The target is a CSN8/PSMD8/EIF3K domain-containing protein from Eumetazoa.

Target sequence: MADIAEKPDFEELCIKCEQMELDGSASGEVYTQLLAVYLFQNDICNAKFLWKRTPDEIKLSTPELAKLWNVGCHIWKRDFVAVYNALKEEWSPSIQPIIAALTEKLQKRTFDLVVSNDTPLSEQKTWPN

Starting minibinder: NIVKKLKDLLKDLEDGGDSEEDFEAIIKKIKKEIDEFIEQLKKGEVDEDEVKEFLEILLEVYRYLKKNGKSNKKDLKFIRKALLLVMNFIYQNQ

Predicted starting complex, target first:
Amino acid sequence: MADIAEKPDFEELCIKCEQMELDGSASGEVYTQLLAVYLFQNDICNAKFLWKRTPDEIKLSTPELAKLWNVGCHIWKRDFVAVYNALKEEWSPSIQPIIAALTEKLQKRTFDLVVSNDTPLSEQKTWPN
Amino acid sequence: NIVKKLKDLLKDLEDGGDSEEDFEAIIKKIKKEIDEFIEQLKKGEVDEDEVKEFLEILLEVYRYLKKNGKSNKKDLKFIRKALLLVMNFIYQNQ
């Protein structure tokens, strides 16, 4: 019961990945982990910006990153059948815990659809674009 | 020049944020300069060299605040997200 009630938030992983990108040491694995955390956090704006700034070399050499981006695209289209089908595929150990948490969150969120209807695609920062 | 103001504010942090009031006042000024730079960036009023200098100095500020442990998580998050936002503006123009 207690271990089931613990809710991961991945904030420390998010911070680590962001700092690695800022330091110029982000690998394809780091970009993939960061995208997964942004999707879990429902941080649509940062997820899209991350994809845009990810070097093309890393996108081409990291198939898992592109696969996860496709999951993000399905989420934003609200095609949740496609989302759940994509999330069932095999994922590397480095992001599997995040994928599992995302899947559970989306299953709960689908049940509680009202929660997100006032949130636009922005990340809700004070700097609108 | 916002980059120069940030350099001066970093020196102020390094030299003498002894009281919580002085430290908090310096952080507030840093946040104001970040907001002003982002507005200039949106208007296209800064060139690529200025953006790179801004990123370099703001990253130094971020590392200093993180190392010193006096900064709260909210302020560190604000600065980290500002750094990422400015990077995104660079890539939007590619």
């Amino acid at each position: 019961m207690a271990d089931i009630a613990e809710k991961p938030d991945f904030e420390e992983l998010c911070i680590k990945c962001e700092q690695m990108e800022l330091d110029g040491s982000a690998s394809g694995e780091v970009y993939t982990q960061l995208l997964a955390v942004y999707l879990f956090q429902n941080d649509i704006c940062n997820a899209k910006f991350l994809w845009k700034r990810t070097p093309d070399e890393i996108k081409l050499s990291t198939p898992e990153l592109a696969k996860l981006w496709n999951v993000g695209c399905h989420i934003w289209k609200r095609d949740f059948v496609a989302v759940y089908n994509a999330l069932k595929e095999e994922w590397s150990p480095s992001i599997q815990p995040i994928i599992a948490a995302l899947t559970e969150k989306l299953q709960k969120r689908t049940f509680d659809l009202v929660v997100s209807n006032d949130t636009p695609l922005s990340e809700q920062k004070t700097w609108p674009n | 020049n916002i980059v120069k103001k940030l350099k001066d504010l970093l020196k102020d942090l390094e030299d003498g944020g002894d009281s919580e009031e002085d430290f908090e006042a310096i952080i507030k000024k840093i946040k104001k300069e970040i907001d002003e730079f982002i507005e200039q960036l949106k208007k296209g009023e800064v060139d690529e060299d200025e953006v790179k200098e801004f990123l370099e100095i703001l990253l130094e500020v971020y590392r200093y605040l993180k190392k010193n442990g006096k900064s709260n998580k909210k302020d560190l998050k604000f600065i980290r997200k500002a750094l990422l936002l400015v990077m995104n503006f660079i890539y939007q123009n590619q």

All structures and binding changes here come from computational predictions, and none has been measured.

## Variant 1: Leu59Trp + Leu83Glu + Leu85Phe

Three binder leucines change: Leu59 grazes target Leu22, Leu83 packs against that same residue, and Leu85 rests on target Trp127. With these mutations in place, the binder is predicted to underperform the starting design by a wide margin.

No reliable binding pose emerges. Putting a charge against a hydrophobic leucine is a plausible cause, but the three mutations cannot be separated here. The starting design remains the current lead.

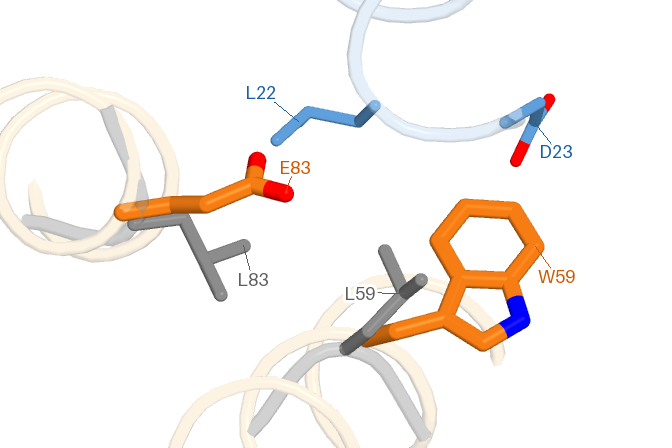
Leu59Trp and Leu83Glu overlaid on the earlier pose, with old side chains in gray, new ones in orange, and target Leu22 and Asp23 in blue. Dashes in these pictures mark polar contacts in a single prediction; only those that persist from model to model count as bonds in the text.

## Variant 2: Leu83Ala

This shortens the helix 4 leucine that lies against target Leu22. The predicted verdict is an improved binder, and it becomes the current lead.

Ala83 still touches target Leu22, so a methyl group may be enough here and may let the helix settle more comfortably. Binder Ile38 and Lys42 lose their contacts with target Trp127 and Pro128, which suggests those are dispensable.

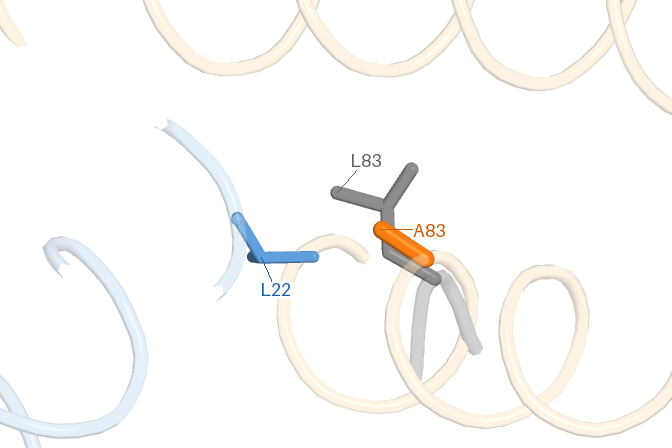
Leu83Ala beside target Leu22.

## Variant 3: Tyr62Arg + Leu84Glu

Consider binder Tyr62 on helix 3, which packs against and hydrogen-bonds to target Gln19, and binder Leu84 on helix 4, which covers target Glu18 and Leu22. With both mutated, predicted affinity falls far below that of the current lead.

The binder cannot be placed with confidence. Both mutations put charges at packing positions, so either could be responsible.

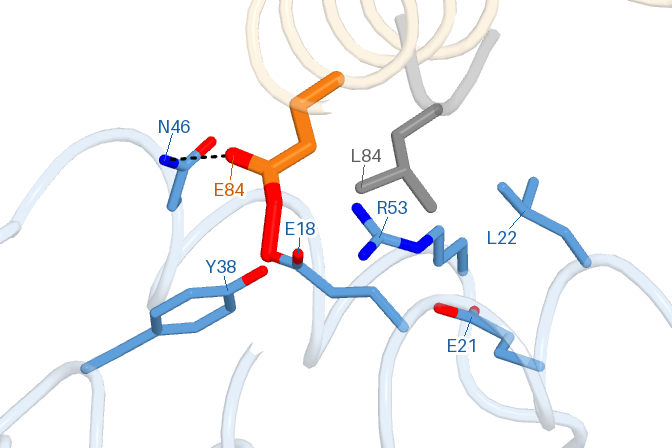
Leu84Glu with target Glu18, Glu21 and Leu22.

## Variant 4: Lys81Val + Ala83Lys

On helix 4, binder Lys81 forms a salt bridge with target Glu18, while Ala83 meets target Leu22. Following these mutations, the binder is expected to bind much more weakly.

There is no dependable pose to inspect. Valine cannot keep the salt bridge, and lysine brings length and charge to a hydrophobic contact, so both may contribute.

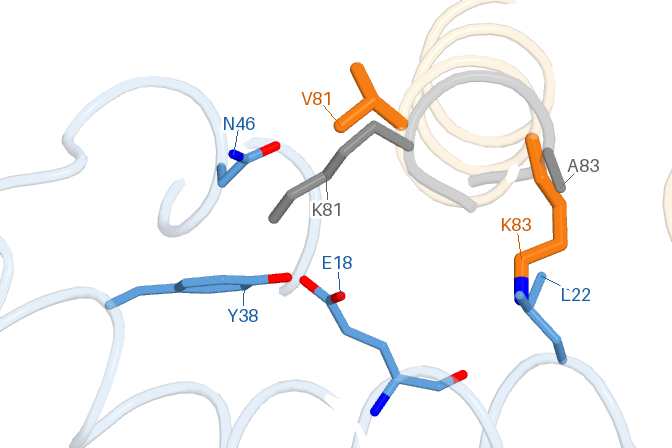
Lys81Val and Ala83Lys overlaid on the earlier pose, near target Glu18 and Leu22.

## Variant 5: Arg63Gln + Lys81Glu + Tyr91Phe

In the current lead, Arg63 only brushes target Asp23, Lys81 pairs with target Glu18, and Tyr91 lies against target Arg53. The computed effect on binding is strongly detrimental.

The complex has no convincing geometry. Charge reversal at position 81 is the natural suspect, since it could turn an attraction into a repulsion, but it is not tested alone.

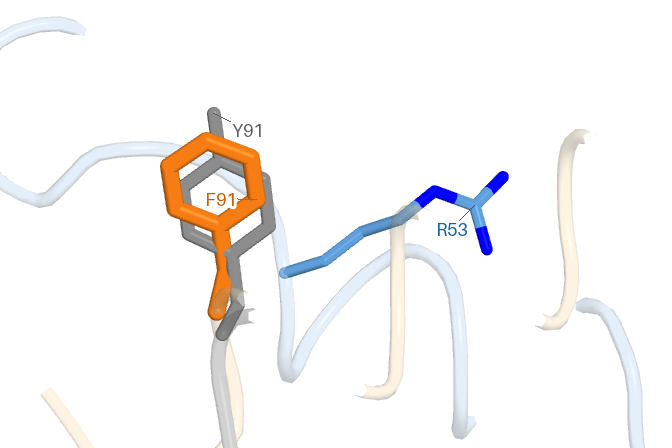
Tyr91Phe overlaid on the earlier pose, beside target Arg53.

## Variant 6: Leu84Glu

Here the leucine covering target Glu18 and Leu22 changes by itself. With Leu84Glu in place, the binder is predicted to fall far short of the current lead.

No reliable pose is found, so this mutation is enough to produce the kind of loss seen in variant 3. Glutamate probably gives up hydrophobic packing while placing a negative charge beside target Glu18.

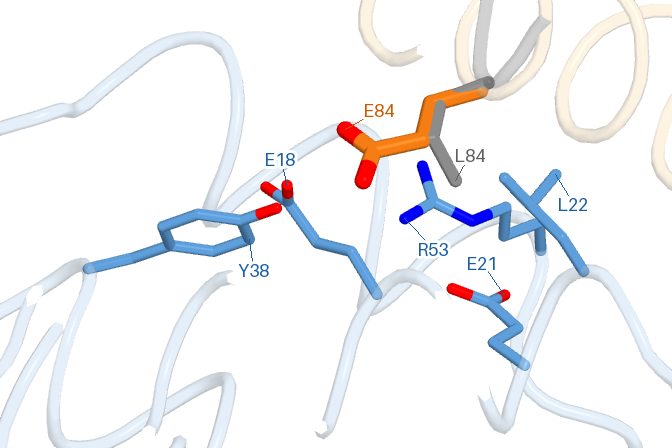
Leu84Glu overlaid on the earlier pose, near target Glu18, Glu21 and Leu22.

## Variant 7: Ala83Leu + Leu84Arg

Binder Ala83 and Leu84 both touch target Leu22, and Leu84 also reaches target Glu18. The modelled verdict is a severely impaired binder.

Its placement is uncertain. Leu83 merely restores the starting residue, which supports an interface, so suspicion falls on Arg84. Even a charge opposite to that of target Glu18 seems a poor substitute for leucine's packing.

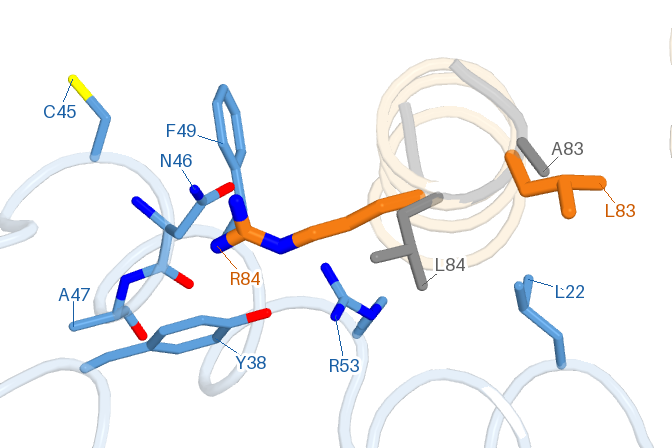
Ala83Leu and Leu84Arg overlaid on the earlier pose, with target Leu22, Tyr38, Phe49 and Arg53.

## Variant 8: Leu59Trp + Ala83Tyr

Consider enlarging binder Leu59 and Ala83, which meet target Leu22 from helices 3 and 4. Relative to the current lead, predicted affinity is sharply lowered.

The prediction settles on no trustworthy arrangement. Two aromatic rings may crowd the space that the target leucine needs.

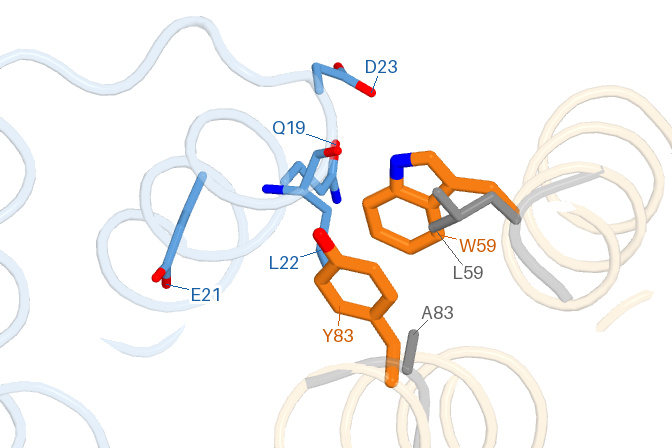
Leu59Trp and Ala83Tyr overlaid on the earlier pose, with target Gln19, Glu21, Leu22 and Asp23.

## Variant 9: Ala83Glu

The alanine against target Leu22 becomes an acid, with nothing else altered. Following Ala83Glu, the binder is predicted to bind far more weakly.

Again there is no credible pose. The larger leucine is accommodated here in the starting design, so the likely problem is charge more than size: burying a carboxylate strips away its water without offering it a partner.

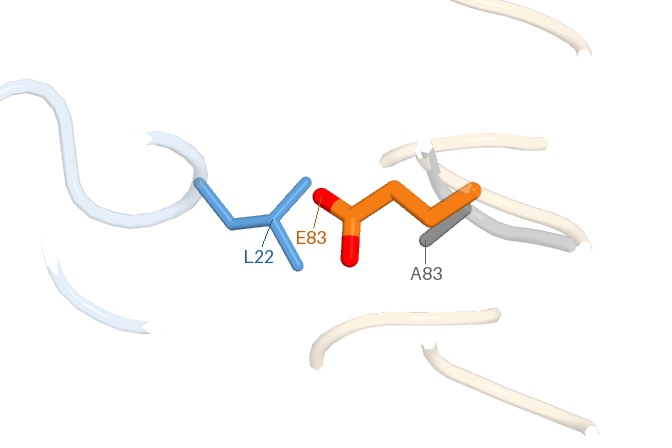
Ala83Glu overlaid on the earlier pose, beside target Leu22.

## Variant 10: Leu84Asp

Aspartate replaces the leucine resting on target Glu18 and Leu22. The predicted effect on binding is highly unfavorable.

The binder has no well-defined position. The shorter acid fares as glutamate does, consistent with this site needing a nonpolar surface.

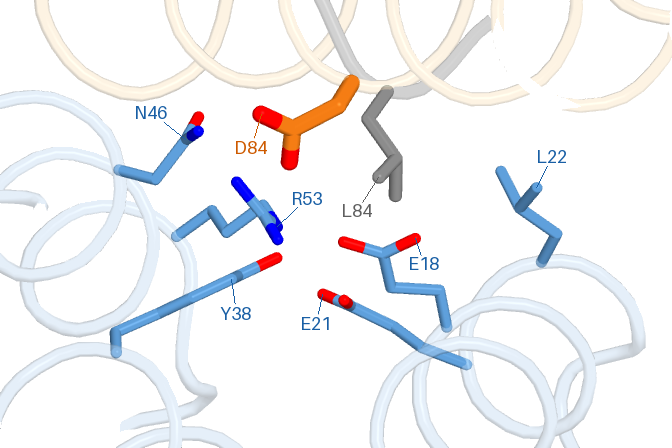
Leu84Asp overlaid on the earlier pose, near target Glu18, Glu21 and Leu22.

## Variant 11: Leu59Met + Leu84Lys + Asn88Val

Binder Leu59 and Leu84 flank target Leu22, while binder Asn88 touches target Phe49 and hydrogen-bonds to target Arg53. With all three replaced, the binder is expected to trail the current lead by a long way.

No firm pose results. Lys84 fits the pattern of charges faring poorly there, though valine also removes a side chain's ability to hydrogen-bond, and methionine's share is unknown.

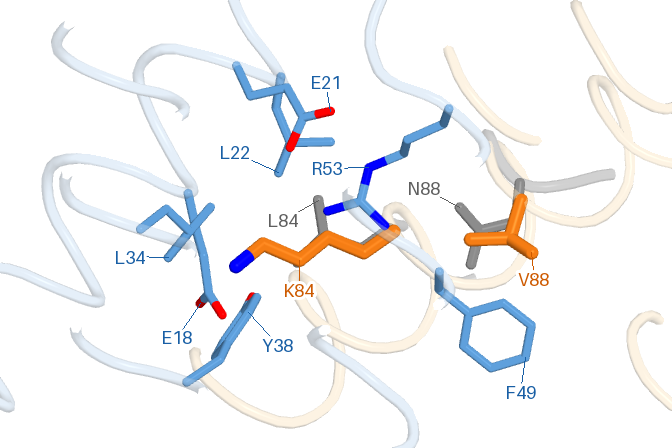
Leu84Lys and Asn88Val overlaid on the earlier pose, with target Glu18, Leu22, Phe49 and Arg53.

## Variant 12: Leu59Lys + Arg80Asn

Binder Leu59 contacts target Leu22. Arg80, on the binder's helix 4, lies along target Ile15 and Glu18 and forms a salt bridge with the latter. The computed verdict is an impaired binder.

Lys59 still packs against target Leu22 and hydrogen-bonds to its backbone, while Asn80 hydrogen-bonds to target Glu18 and Gln19. These new bonds apparently do not repay what is given up, which includes arginine's salt bridge and packing.

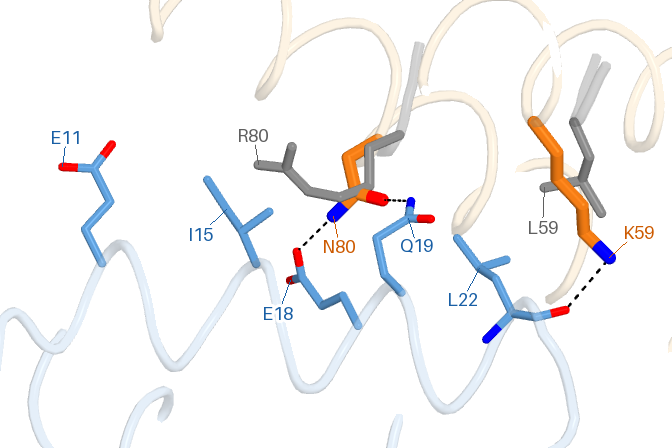
Leu59Lys and Arg80Asn with target Ile15, Glu18, Gln19 and Leu22.

## Variant 13: Lys66His + Lys81Asn

Consider two binder lysines: Lys66 on helix 3 hydrogen-bonds to target Gln19, and Lys81 pairs with target Glu18. Replacing both lowers predicted affinity greatly.

The pose is too uncertain to read contacts from. Losing two positive charges beside an acidic stretch of the target is a reasonable explanation.

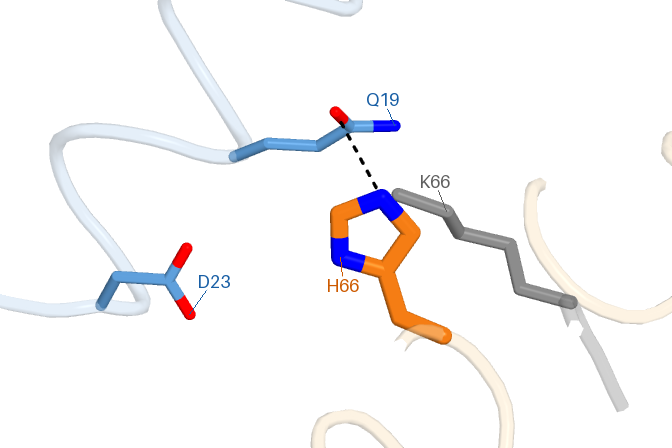
Lys66His with target Gln19 and Asp23.

## Variant 14: Leu59Gln + Lys66Ser + Arg80Tyr

Binder Leu59 touches target Leu22, Lys66 bonds to target Gln19, and Arg80 engages target Ile15 and Glu18. After these mutations, modelled binding is much weaker.

No dependable complex forms. Hydrophobic packing, a hydrogen bond and a salt bridge are all at risk together, so no single mutation can be blamed.

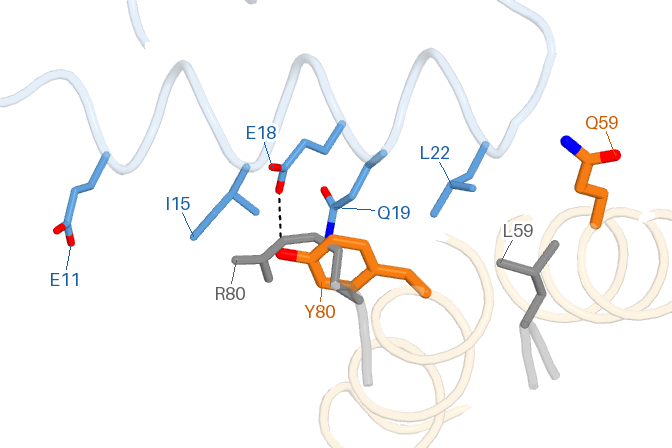
Leu59Gln and Arg80Tyr with target Ile15, Glu18, Gln19 and Leu22.

## Variant 15: Tyr62His + Ile79Val

Binder Tyr62 packs against and hydrogen-bonds to target Gln19, whereas Ile79 on helix 4 has no consistent target contact. The predicted effect on binding is favorable, and both mutations join Leu83Ala in the current lead.

His62 loses the hydrogen bond but touches both Gln19 and Leu22 of the target. The smaller ring may fit better, although Val79 could also help indirectly through the binder's own packing.

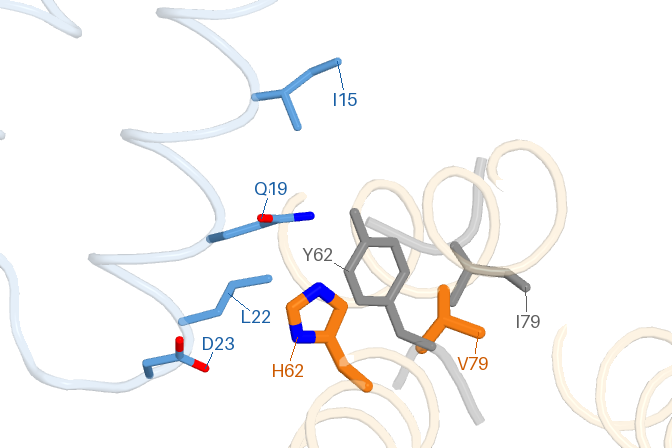
Tyr62His and Ile79Val with target Ile15, Gln19, Leu22 and Asp23.

## Variant 16: Val3Ala + Ile26Val + Arg63Lys

Binder Val3 on helix 1 and Ile26 on helix 2 make no lasting target contact, and Arg63 on helix 3 only skims target Asp23. With these mutations in place, the binder is predicted to outperform the current lead, and all three are carried forward.

None of the new residues touches the target consistently, so the contacts do not explain the gain.

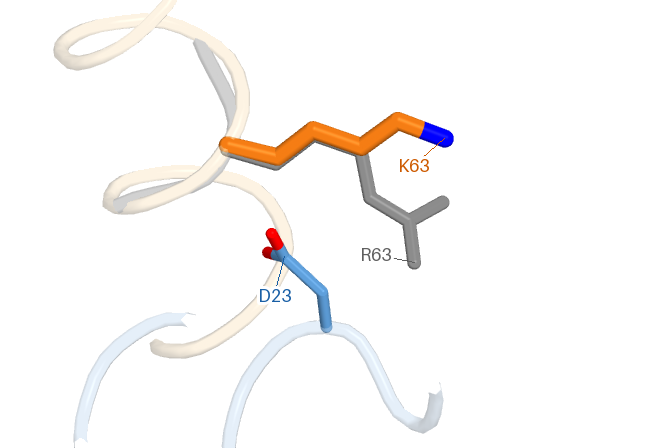
Arg63Lys with target Asp23.

## Variant 17: Leu59Ile + Leu84Met + Met87Phe

Binder Leu59 meets target Leu22, Leu84 covers target Glu18 and Leu22, and Met87 on helix 4 leans on target Arg53. The predicted verdict is a greatly impaired binder, so the current lead stays.

Ile59 and Met84 keep the same partners, Phe87 reaches target Glu21, Leu22 and Arg53, and binder Asn88 gains a hydrogen bond to target Asn46. However, binder His62 and Arg80 both lose contact with target Leu22. The new shapes may disturb the close fit around that leucine, even though all three remain hydrophobic.

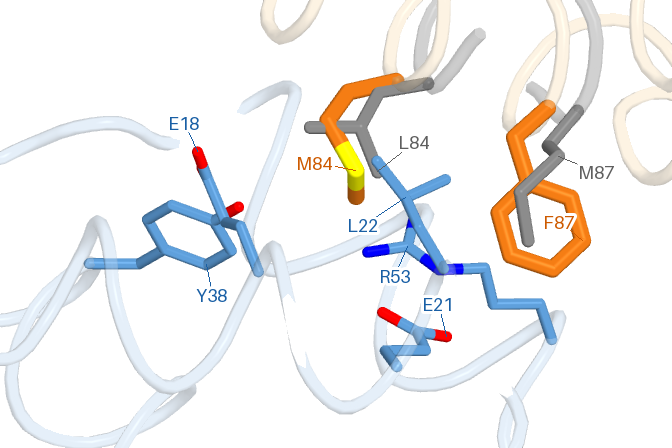
Leu84Met and Met87Phe with target Glu18, Glu21, Leu22 and Arg53.

## The resulting design

The best design is variant 16, which carries Val3Ala + Ile26Val + Tyr62His + Arg63Lys + Ile79Val + Leu83Ala. It is predicted to bind far better than the starting design, with a confidently modelled interface.

Final sequence: NIAKKLKDLLKDLEDGGDSEEDFEAVIKKIKKEIDEFIEQLKKGEVDEDEVKEFLEILLEVHKYLKKNGKSNKKDLKFVRKAALLVMNFIYQNQ

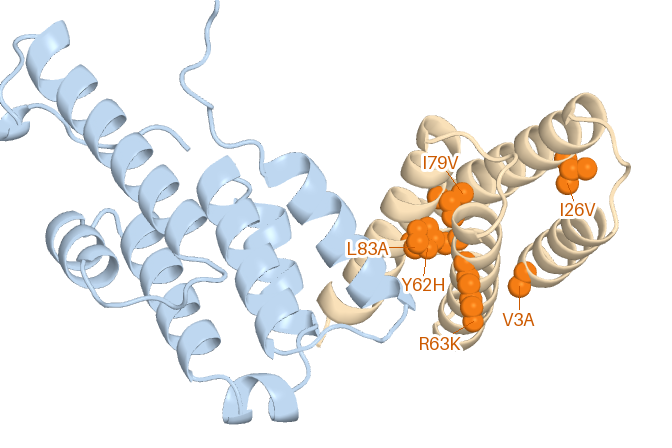
The whole final complex, with the target in pale blue, the binder in pale orange, and side chains that differ from the start as orange spheres.

## What this target wants

The predictions favor a snug, largely nonpolar fit around target Leu22, supplied by binder Leu59, His62, Ala83 and Leu84 along with the side chain of Arg80. Position 83 does best with a small residue and position 84 with leucine. These are the firmest lessons, because single mutations support them.

Around that center, the predictions favor long, positively charged side chains. In the final design, binder Arg80 and Lys81 form salt bridges with target Glu18, and binder Lys66 pairs with target Asp23 while packing against target Gln19. Every variant that replaces one of these fares worse, though always alongside other mutations.

Further along helix 4, binder Met87 and Tyr91 pack against target Arg53, and Asn88 hydrogen-bonds to it. Binder Asn88 and Gln92 also rest on target Phe49, and Gln92 makes a backbone hydrogen bond to target Lys52. This mix of packing and polar side chains is worth keeping, although its individual contributions are untested.

The predictions argue against charge at binder positions 83 and 84, especially acids, and more tentatively against aromatic bulk at 59, 83 and 87 or the loss of basic residues facing target Glu18. Extra contacts elsewhere appear to be a poor trade when they loosen the fit around target Leu22.